# Nanobody changes at the surface of a PadR regulator

The nanobody covers a patch of helices, strands and loops on a PadR N-terminal domain-containing transcription regulator from Gemmatimonadaceae. This surface mixes aromatic and aliphatic side chains with positively charged ones.

Target: MPNTANELQEPAEYLPLSPQDFQVLMVLFDQPLHGYGIVKAASDGSSKPVLDLGSLYRIISRLIKRGLIQAAPVEQPSSKRQRRYYRATDLGKRVARAEAVRLRELLRSKQAELLWEKP

Starting nanobody: QVQLQESGGGLVQPGGSLRLSCAASGSDVSKNVLGWYRQVPGKERELVATIPDDGEIYFADSARGRFTISRGNAKNTVYLQMNNLKPEDTAVYYCWSLNIWSNEPETWGQGTQVTVSS

Structure prediction before any mutation:
């Protein structure tokens, strides 16, 4: 049973993700984005965004070092400032899915059901 | 090991300007994100601005429109031009460096005091 690198890297070993790590991974799930685009996408529809710019590059660094995201070459005109884009790796996508399942199961627990009961 | 040395802090009246400088040495920082944080005693450091090696400059809301950040031609020096200073800008300002591609830890300078007082 020799394993590929992905089989040796079980998604559960990366969990739980911090809320900020998960948010970045989610917005990169199906599209590459540059740094400012990540912050904007993470803020969409929220009055109290989890992601702030003071932590953006630390989050990107952590996710790259863990192999969950990587640089994504995106064709850009050479006459304009080049933006660095990021995308989720195959492992990053597997980890994002596993975290989503973990959180869904947590929210289905008896303890969580008490939280939804009337005040 | 990246080493960062700030300069340019001091006492200034409200409405005044200061230019902070930070020189990086000890390692090649050409691919690092550079930036400035500040800290009021008893509070956490907060982001002021970042400038990556190749990409978008970013400012905290408190700095946007009043401060500018730039990088020297050799990419080993970063500057923070602070205009229209207010008493709430009083803090220790720290230069900061991060290589997002390596296992090296982020690096901080020793800090330079900025005091805005009449």
């Amino acid at each position: 049973m020799p394993n590929t690198a992905n089989e040796l890297q079980e998604p559960a070993e990366y969990l739980p993700l911090s809320p900020q790590d998960f948010q970045v991974l989610m917005v990169l799930f199906d599209q590459p984005l540059h740094g400012y685009g990540i912050v904007k996408a993470a803020s969409d529809g929220s009055s109290k965004p989890v992601l702030d710019l003071g932590s953006l590059y630390r989050i990107i660094s952590r996710l790259i070092k863990r192999g969950l995201i990587q640089a994504a070459p995106v064709e850009q005109p050479s006459s304009k400032r080049q933006r660095r884009y990021y995308r989720a790796t195959d492992l990053g996508k597997r980890v994002a899915r596993a975290e989503a399942v973990r959180l869904r199961e947590l929210l289905r627990s008896k303890q969580a059901e008490l939280l939804w009961e009337k005040p | 090991q990246v080493q960062l040395q700030e300069s340019g802090g001091g006492l200034v009246q409200p409405g005044g300007s200061l230019r902070l400088s930070c020189a990086a040495s000890g390692s090649d920082v050409s691919k690092n994100v550079l930036g400035w944080y500040r800290q009021v005693p008893g509070k956490e450091r907060e982001l002021v601005a970042t400038i990556p090696d190749d990409g978008e400059i970013y400012f905290a809301d408190s700095a946007r429109g009043r401060f500018t950040i730039s990088r020297g031609n050799a990419k080993n020096t970063v500057y923070l031009q602070m205009n229209n200073l207010k008493p709430e800008d009083t803090a220790v300002y720290y230069c900061w460096s991060l290589n997002i591609w390596s296992n090296e830890p982020e690096t901080w300078g020793q800090g330079t005091q900025v005091t805005v007082s009449s």

All structures and outcomes here come from calculations on the interface, not from experiments. Residues are numbered sequentially along each chain, without an antibody numbering scheme. Each design changes the baseline, the best nanobody so far, beginning with the starting sequence.

## V33A, Y58K and S102M

What happens with one change in each CDR loop?

Prediction: The design is expected to be a far weaker binder, and no reliable pose emerges. In the baseline, nanobody Val33 rests on target Tyr57, Tyr58 lies against target Tyr36 and Leu53, and the Ser102 backbone hydrogen-bonds to target Lys65. Shrinking valine and putting a charge on a hydrophobic patch could both contribute.

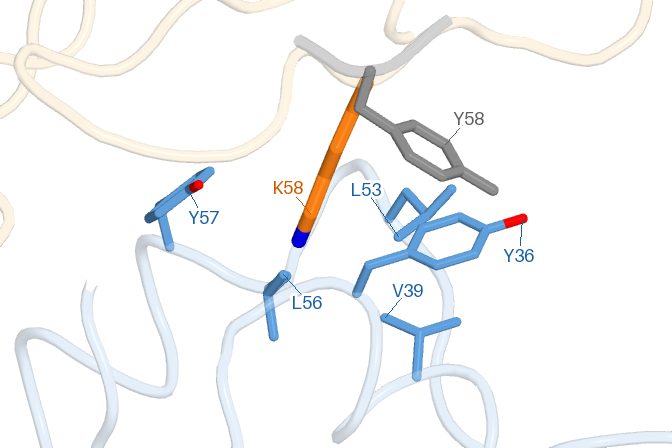
Y58K overlaid on the baseline pose near target Tyr36 and Leu53, with the old side chain gray, the new one orange and target residues blue. The close-ups each come from a single predicted structure, whose polar contacts are dashed; a bond that most other predictions lack is treated as absent in the text.

## T50E and P52H

Does CDR2 accept a glutamate and a histidine?

Prediction: A far weaker binder is expected, with its placement uncertain. Nanobody Thr50 grazes target Tyr57 and Pro52 sits against it. Larger polar groups may fit poorly beside this ring.

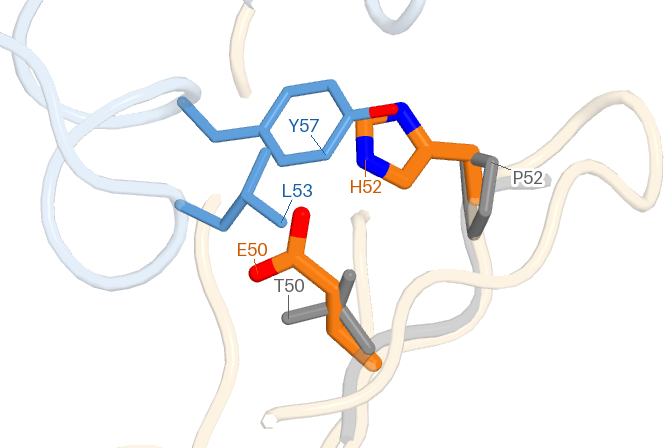
P52H and T50E overlaid on the baseline pose beside target Leu53 and Tyr57.

## D54N, N99Y and I100L

What if CDR2 loses a charge while CDR3 gains a ring and a leucine?

Prediction: This is expected to be a far weaker binder, without a trustworthy pose. Nanobody Asp54 and Asn99 make only marginal contact, whereas Ile100 fits against target Tyr57, Ser61 and Tyr86. Leucine's different branching might disturb that fit, though it is not tested alone.

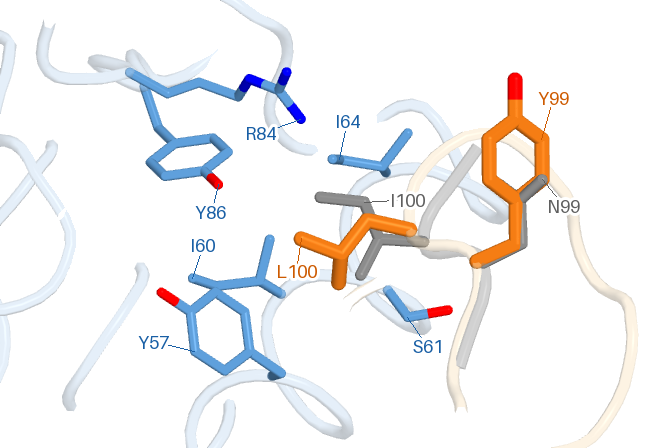
I100L and N99Y overlaid on the baseline pose near target Tyr57, Ser61 and Tyr86.

## D53G, N99D and N103S

Can an aspartate leave CDR2 and appear in CDR3, alongside a serine?

Prediction: The result is expected to be a far weaker binder and cannot be placed reliably. Glycine cannot keep nanobody Asp53's salt bridge to target Arg84. Both nanobody asparagines only brush target Lys65, making the lost bridge a plausible cause.

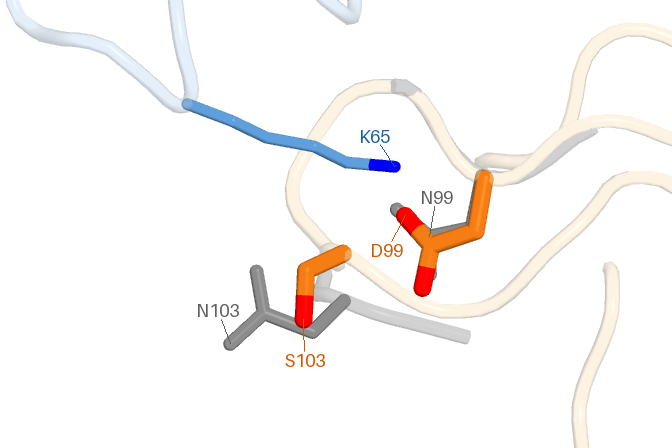
N103S and N99D overlaid on the baseline pose near target Lys65.

## G55A, F59R and I100T

How do alanine and arginine in CDR2 combine with threonine in CDR3?

Prediction: They are expected to give a weaker binder, whose pose is unresolved. Nanobody Gly55 bonds through its backbone to target Arg81, and Phe59 skims target Leu53. Threonine at 100 would bring a hydroxyl to a largely hydrophobic contact, a possible cost.

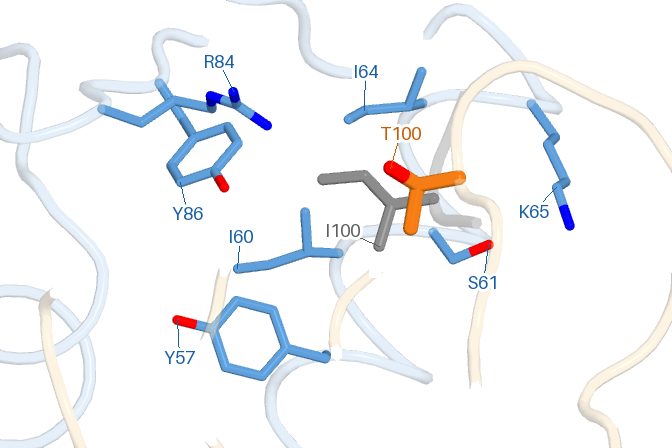
I100T overlaid on the baseline pose among target Tyr57, Ile60, Ile64 and Tyr86.

## I57T and L98W

Is there room for tryptophan in CDR3, with threonine in CDR2?

Prediction: The design is expected to be a far weaker binder, with no dependable pose. Nanobody Ile57 has no lasting target contact, but Leu98 nestles against target Tyr57 and Arg58, where an indole may be too bulky.

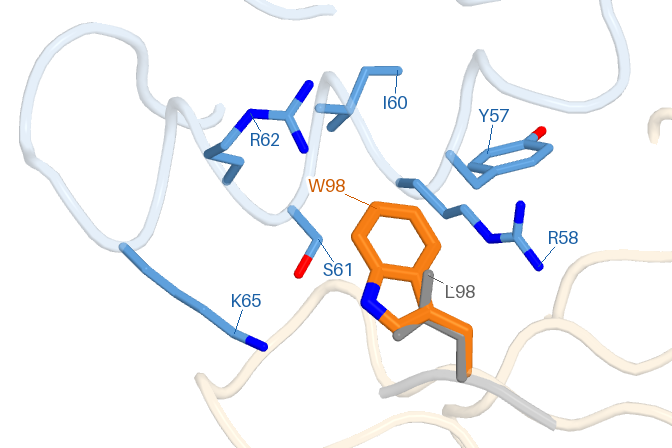
L98W overlaid on the baseline pose beside target Tyr57 and Arg58.

## E56V and N103Y

What follows from valine in CDR2 and tyrosine in CDR3?

Prediction: A weaker binder is expected, and its position is doubtful. Valine cannot reproduce nanobody Glu56's salt bridge to target Arg83, which probably matters more than Asn103's glancing contact with target Lys65.

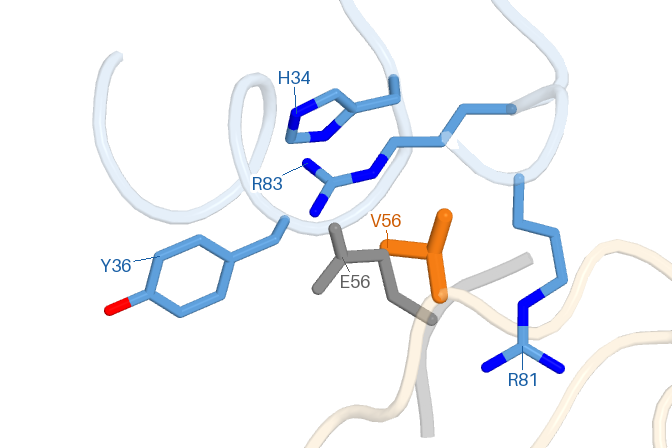
E56V with target His34, Tyr36, Arg81 and Arg83.

## D53G, I100T and S102E

How does glycine in CDR2 fare with threonine and glutamate in CDR3?

Prediction: The combination is expected to be a far weaker binder, lacking a credible pose. It removes the acid facing target Arg84 and makes nanobody position 100 more polar. Glutamate at 102 might attract target Lys65, but evidently does not compensate.

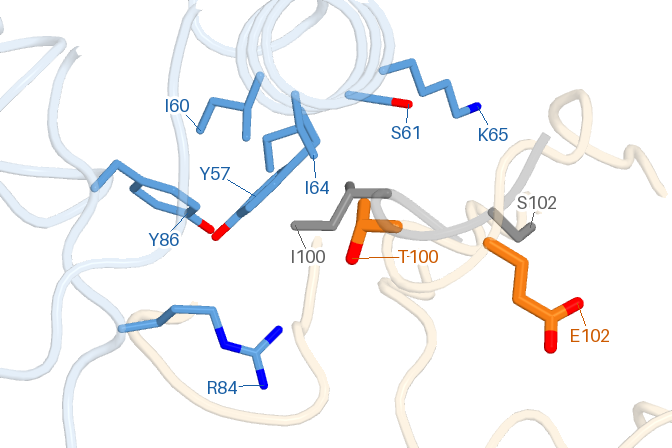
I100T and S102E overlaid on the baseline pose near target Tyr57, Lys65 and Tyr86.

## P52A, G55H and I100V

What do alanine and histidine in CDR2 do alongside valine in CDR3?

Prediction: This design is expected to be a stronger binder and becomes the baseline. Nanobody Ala52 keeps proline's contact with target Tyr57. His55 retains the backbone bond to target Arg81 and also leans against that residue. Val100 trades target Tyr86 for Ile60 and Ile64 while holding Tyr57 and Ser61.

Nanobody Asp54 and Glu56 gain hydrogen bonds to the backbones of target Arg84 and Tyr36, respectively. CDR2 may be seating better, though no single change can be credited.

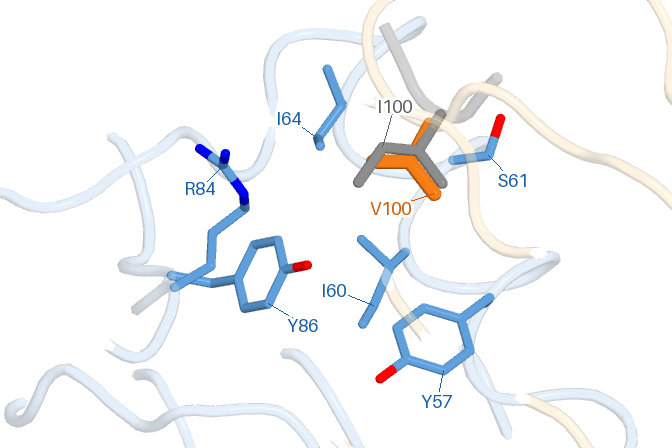
I100V among target Tyr57, Ile60, Ser61, Ile64 and Tyr86.

## Y58T, L98K and S102D

What if CDR2 takes a threonine and CDR3 two charges?

Prediction: A weaker binder is expected. Nanobody position 58 loses its hold on target Leu53 and only grazes Leu56. Lys98 gives up leucine's contacts with target Tyr57 and Arg58, perhaps repelled by the arginine. Nanobody Asp102 merely brushes target Ser61, and Trp101 loses contact with target Arg84.

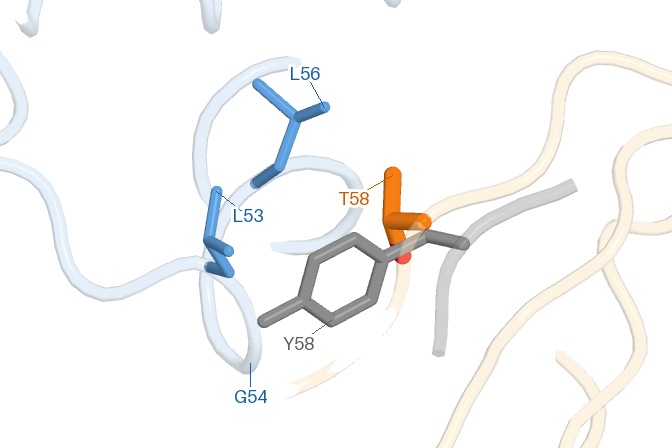
Y58T near target Leu53, Gly54 and Leu56.

## D54M, N103D and E106R

How does rearranging charges across CDR2 and CDR3 play out?

Prediction: It is expected to yield a far weaker binder, with no settled pose. Methionine replaces nanobody Asp54, which bonds to the backbone of target Arg84, while position 103 is peripheral. E106R swaps the salt-bridge partner of target Arg58 for a like charge, probably causing repulsion.

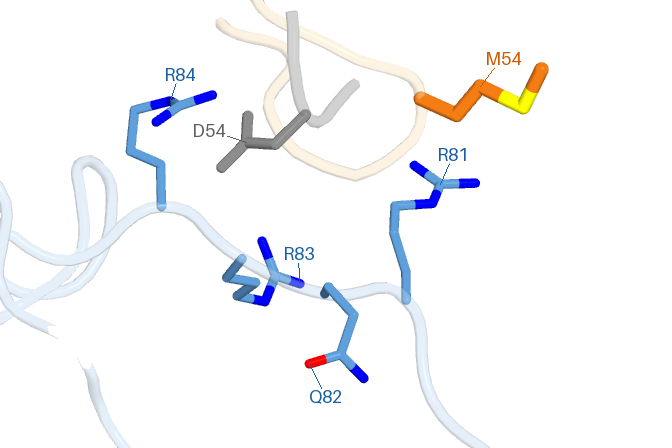
D54M overlaid on the baseline pose beside target Arg81, Gln82, Arg83 and Arg84.

## D54T and V100I

What about threonine in CDR2, with isoleucine back in CDR3?

Prediction: The pair is expected to make a stronger binder, and both changes carry forward. Nanobody Ile100 regains target Tyr86 and keeps Ile64, though it leaves Ile60. Thr54 loses the bond to target Arg84, and nanobody Glu56 shifts from target Gly35 and Tyr36 toward Arg83. Isoleucine may fill its site better, but these mixed contacts do not fully explain the gain.

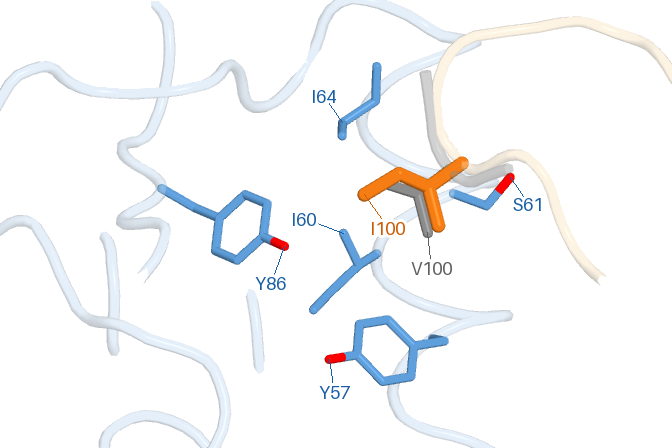
V100I among target Tyr57, Ile60, Ser61, Ile64 and Tyr86.

## D53Y, I57D and S102W

Do aromatic rings in CDR2 and CDR3 suit an aspartate at nanobody position 57?

Prediction: This is expected to be a far weaker binder, and its pose is unreliable. Tyrosine forfeits the salt bridge to target Arg84, and tryptophan may crowd target Lys65. The replaced Ile57 only skims target Arg81.

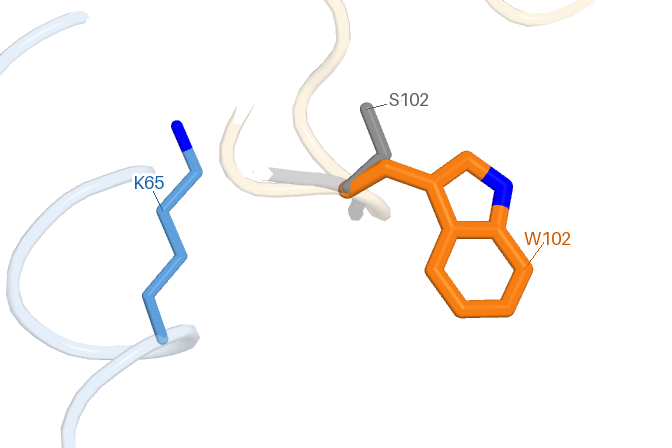
S102W overlaid on the baseline pose beside target Lys65.

## T54M, F59Y and L98R

What comes of methionine and tyrosine in CDR2 with arginine in CDR3?

Prediction: A far weaker binder is expected, with no convincing placement. Nanobody Thr54 and Phe59 touch the target only lightly. Leu98 lies against target Tyr57, and arginine there would put positive charge near target Arg58, a likely liability.

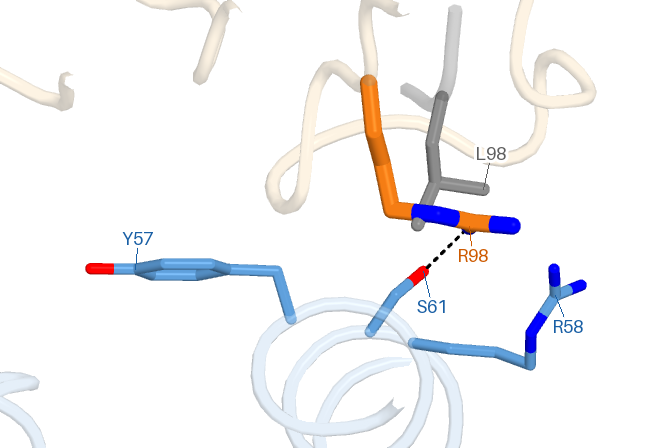
L98R with target Tyr57, Arg58 and Ser61.

## W101Y, S102L and E106D

How does CDR3 respond to a smaller ring, a leucine and a shorter acid?

Prediction: The design is expected to be a far weaker binder. Nanobody Tyr101 keeps target Ile64 and Arg84, even hydrogen-bonding to the latter, but loses tryptophan's contact with Ala71. Leu102 keeps the backbone bond to target Lys65. Asp106 still bridges to target Arg58 but no longer lies against it. Reduced packing may contribute, although the drop is larger than these contacts suggest.

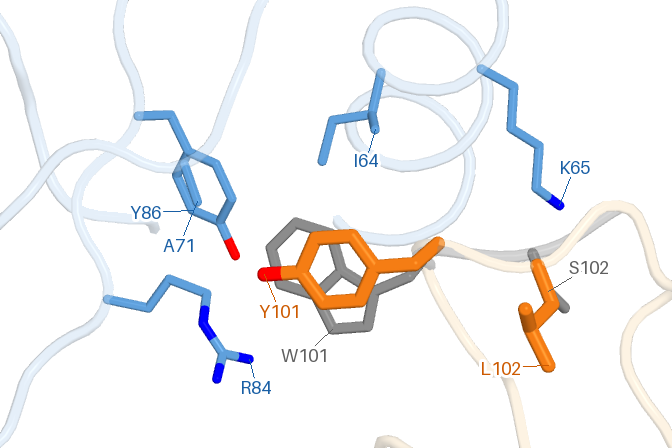
W101Y and S102L near target Ile64, Lys65, Ala71 and Arg84.

## D53I and E106W

Can hydrophobic side chains replace acids in CDR2 and CDR3?

Prediction: The outcome is expected to be a far weaker binder that cannot be positioned with confidence. Neither replacement can form the baseline's salt bridges, from nanobody Asp53 to target Arg84 and from Glu106 to target Arg58, which probably explains the decline.

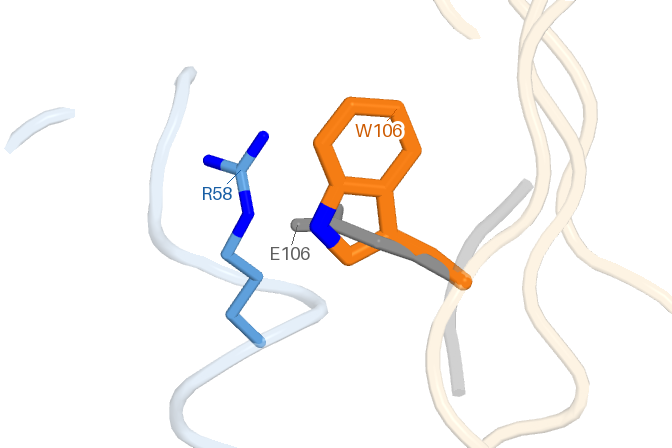
E106W overlaid on the baseline pose beside target Arg58.

## T50L, T54D and Y58L

What happens when CDR2 takes two leucines and regains its aspartate?

Prediction: This design is expected to be a stronger binder and replaces the baseline. Nanobody Leu50 presses on target Tyr57, which threonine only grazed, and Asp54 restores the bond to the backbone of target Arg84. Leu58 keeps target Tyr36 and Leu53 but gives up tyrosine's wider contacts, including a bond to the Tyr36 backbone. Nanobody Glu56 gains a hydrogen bond to target His34. Closer coverage of target Tyr57 may help, though the changes are not separated.

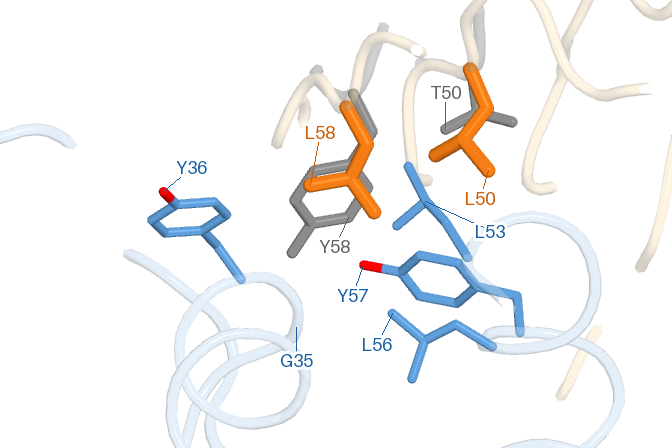
Y58L and T50L near target Tyr36, Leu53 and Tyr57.

## The resulting nanobody

The last design is the best overall, carrying T50L, P52A, G55H and Y58L. Its interface is confidently modelled, and it is expected to be a far stronger binder than the start.

Final nanobody: QVQLQESGGGLVQPGGSLRLSCAASGSDVSKNVLGWYRQVPGKERELVALIADDHEILFADSARGRFTISRGNAKNTVYLQMNNLKPEDTAVYYCWSLNIWSNEPETWGQGTQVTVSS

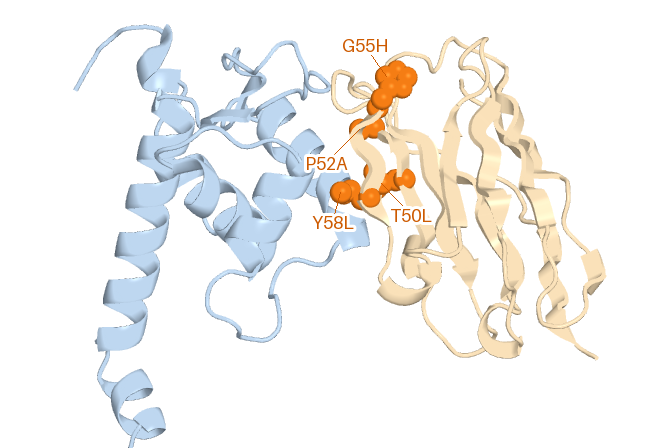
The final complex, with the target pale blue, the nanobody pale orange and side chains that differ from the start as orange spheres.

## What this target wants

The predictions favor nonpolar side chains around target Tyr57, supplied by nanobody Val33, Leu50, Ala52, Leu98 and Ile100. Position 100 suits isoleucine or valine, and position 58 suits leucine or tyrosine against target Tyr36 and Leu53. Nanobody Trp101 spans target Ile64, Ala71 and Arg84, while framework Tyr37 and Leu47 cover target Gly54.

They also favor acids facing the target's arginines: nanobody Asp53 at Arg84, Glu106 at Arg58, and Glu56 between Arg83 and His34. Nanobody His55 rests on target Arg81, Ser102 offers its backbone to target Lys65, and position 54 accepts aspartate or threonine.

The predictions disfavor removing the acids at nanobody positions 53, 56 and 106, placing positive charge at 58 or 98, and adding bulk at 52, 98 or 102. Because every design combines changes, these preferences remain inferences.